# Changing a minibinder against a YdeI/OmpD-associated family protein

Our target is a YdeI/OmpD-associated family protein from Chloroflexota.

Target sequence: MNNKLGQPVSDDLALAIQGNVQRLAMWRALRPSCQRGYVRLITEAKRPETRQRRIERVLKMTADYYQRHHQSHQETLKSSKIAS

Starting binder: MTKEELEQEIMKFLEENDGFYPFHAGNNTTFIPMDGYLEIYEDDKPSRKVPYKNLSKKDLEELLEIAKSQ

Here is the predicted structure of the unmutated complex.
């Protein structure tokens, strides 16, 4: 799997994203500069434990970014919650 | 804070987060703090490296503020 500029995404990051339609959509909503930066942070990690932690943080930050930029969907869900 | 103190705080944040710094993706740009320099990724441009000493004090203050907001 490649980012928007044709650069390979790491295999472990690719598996975490491609196995979930929602994660794939959130990843694809990131700007290309952000995708490259996140891949750089993951590929720079030398230890497997560090690399895995960085993947988890990338997924979290990707979801947080998506929620902020698609606030109208989250506001609809929150309104439904309030009604309950 | 002095410029040197700002650089030290940024490097401390980098170390505490295993080299994964919080960063801001506004204006089609992503900043990745590294050891002694900032990598800058722009949407339609090659990445570039800017040593912290080449950044203004105000730039360093903004970077630290972004890091703390996460």

Every structure and outcome we discuss is computed rather than measured.

## D18V/A25S/T30F

We begin with the starting binder as our reference. Its loop residue D18 forms a salt bridge with target R53, A25 on strand 1 grazes target R31, and T30 on strand 2 rests against target S33 and C34.

After D18V/A25S/T30F, predicted affinity is lower. No reliable binding pose emerges, though losing the salt bridge or threonine's hydrogen bond to the target C34 backbone may contribute.

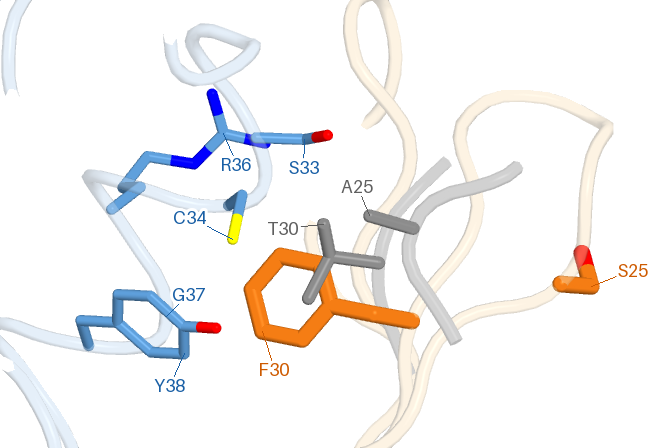
T30F and A25S near target S33 and C34, with old side chains gray, new ones orange and target residues blue. Here and below, any dashes link polar atoms that lie close in one sampled model; the text follows the consensus of the predictions, so the two can differ.

## I32R/Y41H/E42F

On strand 2, binder I32 touches target G37. On strand 3, Y41 lies across target S33, R36, G37 and R40, while E42's backbone hydrogen-bonds to target R36.

In this variant, predicted recognition is poorer than in the reference, and the pose is uncertain. Arginine may be unwelcome beside an already positive helix, but we cannot separate the changes.

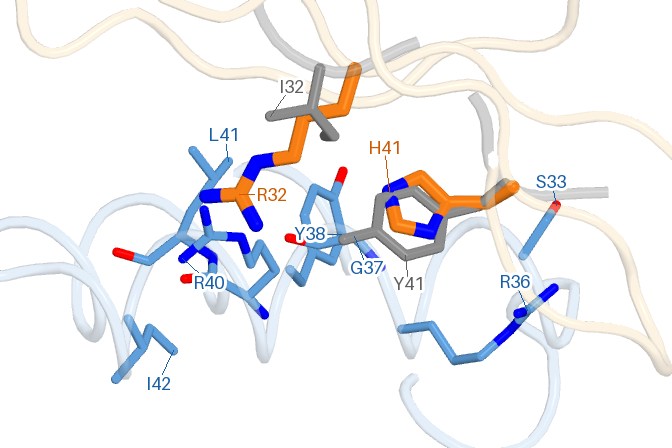
Y41H and I32R, overlaid on the earlier pose, near target R36, G37 and R40.

## F20Y/I32A/Q70N

The binder's loop residue F20 nestles among target L41, R54, R57, V58 and M61. Binder I32 meets target G37, and the terminal Q70 has no lasting partner.

After these changes, the binder is expected to bind more loosely. Its placement is unresolved, but alanine may cover the target helix too sparsely.

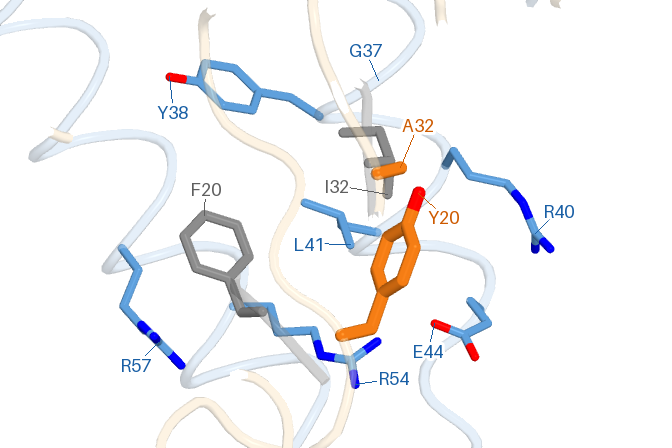
F20Y and I32A, overlaid on the earlier pose, near target G37, L41 and R57.

## Y41N/E42Q

Back on strand 3, binder Y41 spans the target helix from S33 to R40, and E42 holds target R36 through its backbone.

After Y41N/E42Q, modelled affinity drops, with no dependable pose. Glutamine can offer the same backbone bond, so the missing ring is the likelier cause.

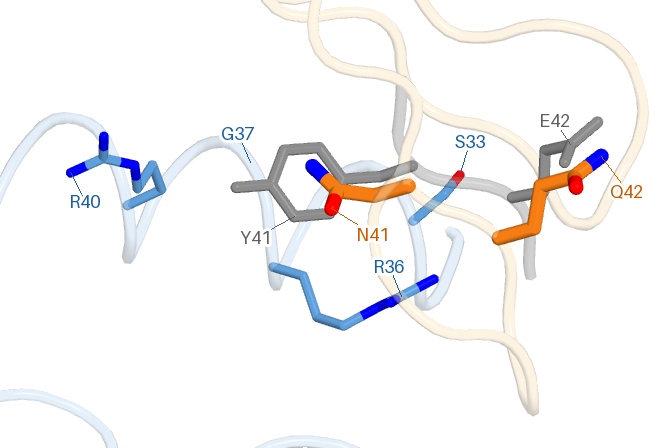
Y41N and E42Q, overlaid on the earlier pose, near target S33, R36 and R40.

## N17D

On helix 1, binder N17 hydrogen-bonds to target R57 through both side chain and backbone.

In the N17D variant, computed recognition falls below that of the reference, still our starting binder. We might expect aspartate to suit an arginine, and without a trustworthy pose the result stays unexplained.

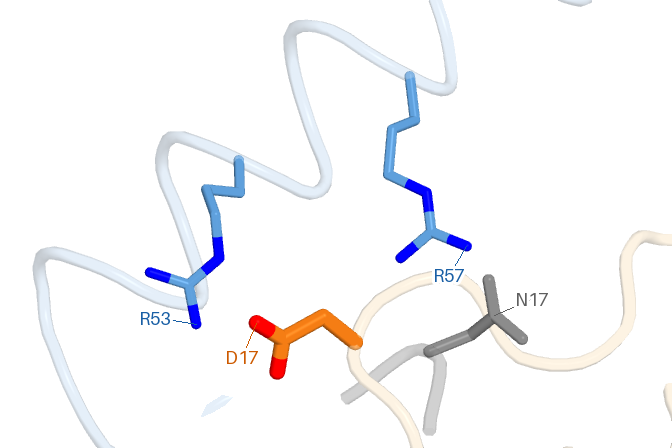
N17D, overlaid on the earlier pose, near target R53 and R57.

## F20Y/N27D/I32F

Binder F20 sits in the patch around target L41 and M61, loop residue N27 has no steady contact, and I32 touches only target G37.

After these changes, the binder is predicted to bind tighter, and it becomes the reference. The pose shifts: F32 covers target C34, G37 and Y38, Y20 keeps target L41 and a backbone bond to R57, and D27 brushes target R31. Glycine leaves a flat spot on a helix, which plausibly suits a ring. Notice that F20Y also appeared in a losing variant, so its companions seem to matter.

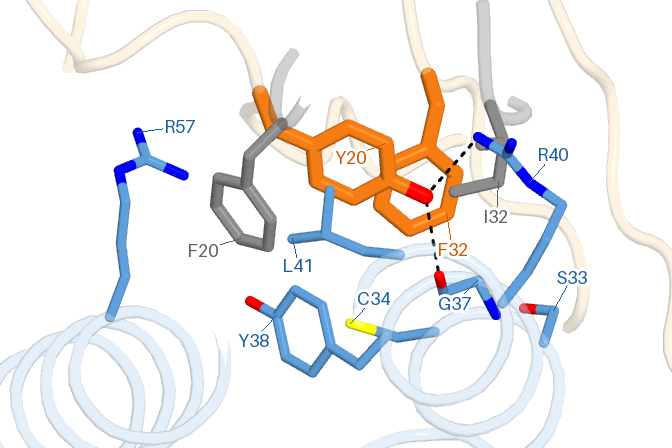
F20Y and I32F near target C34, G37, Y38 and L41.

## E39R

This change reverses a charge on strand 3, where binder E39 forms a salt bridge with target R40.

After E39R, predicted affinity is higher, and we carry the change forward. R39 pairs with target E44 and lies against target R40. The new bridge and packing apparently outweigh the repulsion between arginines.

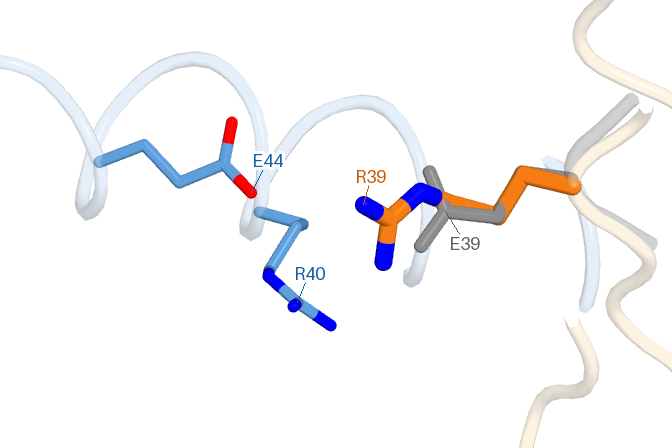
E39R beside target R40 and E44.

## G19Q/Y20I

In the binder's loop, G19 skims target R57, while Y20 contacts target L41 and, in the current reference, hydrogen-bonds to the target G37 backbone.

In this variant, predicted recognition is far poorer. Q19 takes over the contacts with target L41 and R57, but I20 disengages and binder R39 loses its salt bridge. Isoleucine probably cannot replace tyrosine's reach and hydroxyl, and the loop may also need glycine's flexibility.

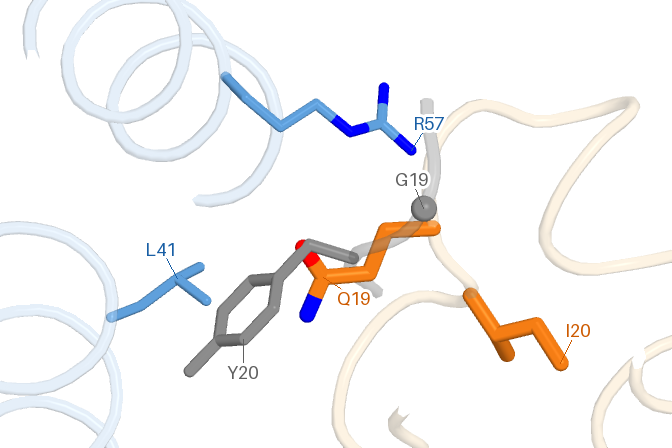
Y20I and G19Q near target L41 and R57, with the old binder overlaid on the new pose.

## T30L/F32Q

On strand 2, binder T30 hydrogen-bonds to target S33 and C34, and F32 lies over target G37 and Y38.

After T30L/F32Q, the binder is expected to bind much more loosely, and it finds no convincing pose. Leucine lacks the hydroxyl and glutamine lacks the ring; either loss could be responsible.

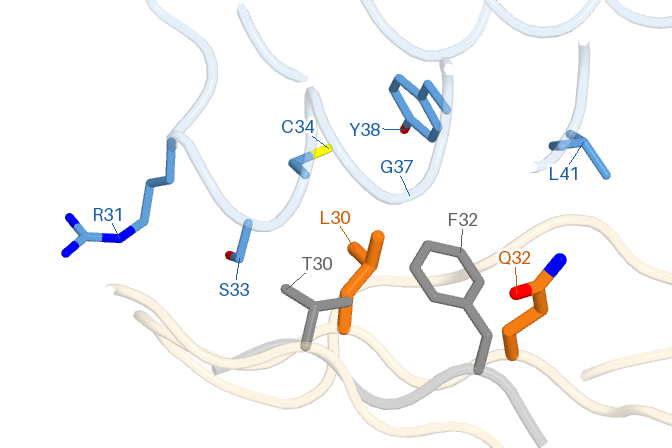
T30L and F32Q near target S33, C34, G37 and Y38.

## F32L

Now we change only binder F32, the ring over target G37 and Y38.

After F32L, computed affinity is far lower, and the placement is uncertain. Leucine is hydrophobic too, so this site probably depends on phenylalanine's size and flat face.

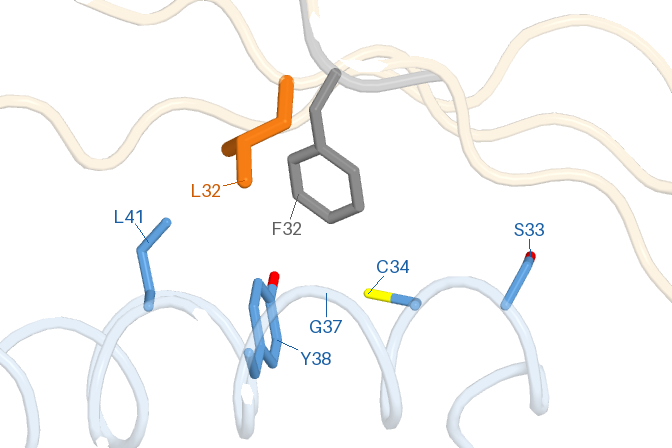
F32L near target G37 and Y38.

## Y20M/Y41W/D43M

Binder Y20 meets target G37 and L41, Y41 covers the target helix around R36, and loop residue D43 touches target L5.

In this variant, modelled recognition is much poorer than in the reference. We have no reliable contacts to inspect, but methionine gives up tyrosine's hydroxyl, and tryptophan may crowd the helix.

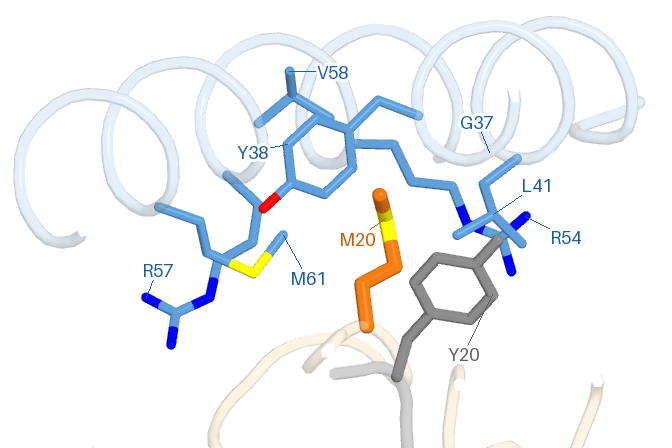
Y20M near target G37, L41 and R57.

## Y41F/D44Y

Binder Y41 rests on target S33, R36, G37 and R40, while D44, in the following loop, only just reaches target L5.

After Y41F/D44Y, the binder is predicted to bind much tighter, and we take it as the reference. F41 keeps the same partners, Y44 settles against target L5, and binder S47 gains a hydrogen bond to target R40. The hydroxyl at position 41 seems dispensable, and a ring probably suits leucine better than a carboxylate does, though neither change is tested alone.

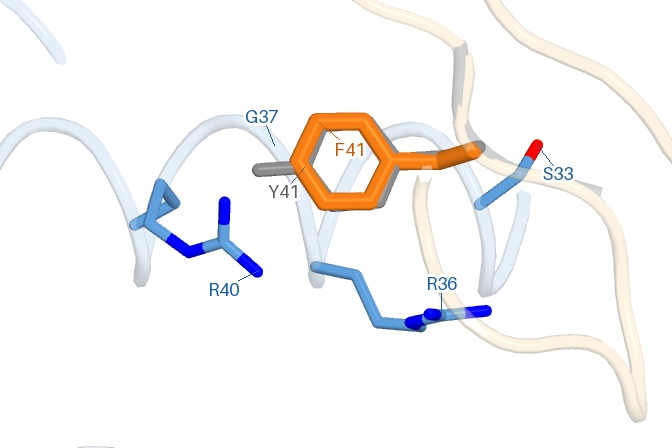
Y41F near target S33, R36, G37 and R40, with the old binder overlaid on the new pose.

## L38F/L55T

Binder L38, on strand 3, and L55, in a loop, each make glancing contact with target I82.

After L38F/L55T, predicted affinity falls sharply. Neither new residue holds the target, and binder Y20 no longer rests against target G37. These small differences hardly explain the drop; perhaps the leucines support the binder's own fold.

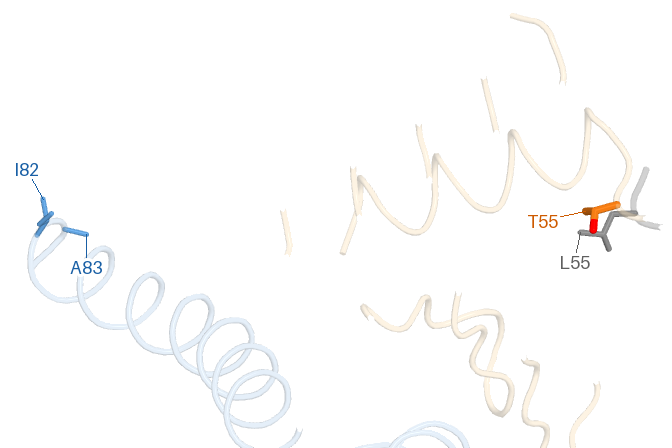
L55T near target I82 and A83.

## G19L/D43Q

Both changes are in binder loops, where G19 lightly touches target R57 and D43 leans on target L5.

In this variant, computed recognition is far poorer, with no settled pose. Both variants replacing G19 fare badly, suggesting that the loop needs glycine, although each carries another change.

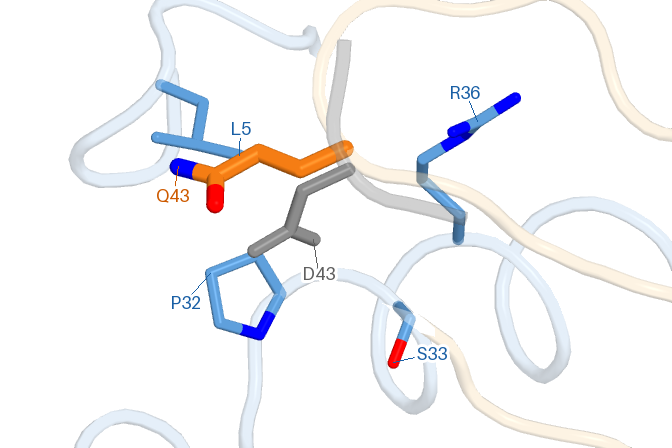
D43Q, overlaid on the earlier pose, near target L5, P32 and S33.

## P22M/D59Y

The binder's loop residue P22 sits against target C34 and Y38, and D59, on helix 2, touches target I82.

After P22M/D59Y, the binder is expected to bind far more loosely. M22 keeps proline's partners, but Y59 leaves the target, the pose shifts, and binder Y20 loses its hydrogen bond to target G37. Proline's rigidity may have held that loop in position.

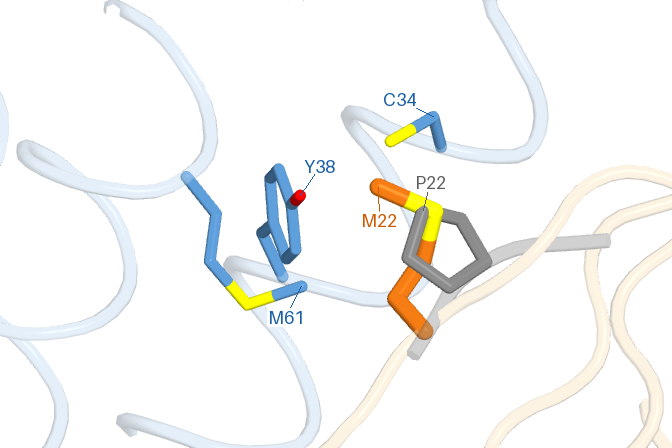
P22M near target C34, Y38 and M61.

## F31P/F32V

On strand 2, binder F31 contacts target I82, and F32 covers target G37 and Y38.

After F31P/F32V, modelled affinity is much lower, and the pose is unresolved. Proline tends to disrupt strands, and valine removes the ring that leucine could not replace, so both may contribute.

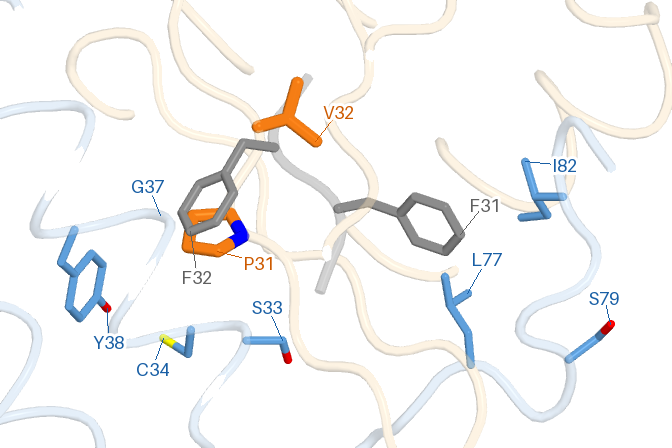
F32V and F31P, overlaid on the earlier pose, near target G37, Y38 and I82.

## F20Y/N27D/I32F/E39R/Y41F/D44Y together

The best design overall carries these changes and is predicted to bind far better than the start, with a confidently modelled interface.

Final sequence: MTKEELEQEIMKFLEENDGYYPFHAGDNTTFFPMDGYLRIFEDYKPSRKVPYKNLSKKDLEELLEIAKSQ

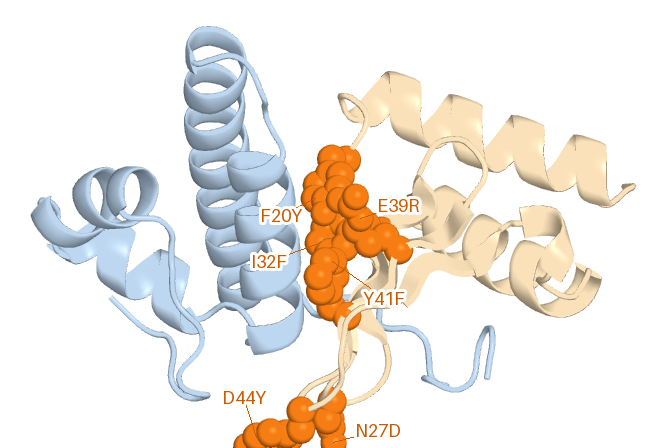
The whole final complex, with the target pale blue, the binder pale orange and side chains that differ from the start as orange spheres.

So what does this target want? The predictions favor aromatic rings at binder positions 20, 32 and 41, gathered around target G37 on the helix carrying S33 through L41. The clearest evidence is for phenylalanine at 32. Around these rings, they favor threonine at 30 to hydrogen-bond with target S33 and C34, arginine at 39 to reach target E44, and tyrosine at 44 against target L5.

They argue against aliphatic or polar replacements for binder F32. With less certainty, because the changes came in groups, they also argue against histidine, asparagine or tryptophan at 41, proline in strand 2, and disturbing binder G19, P22, L38 or L55, which may hold the binding surface in shape.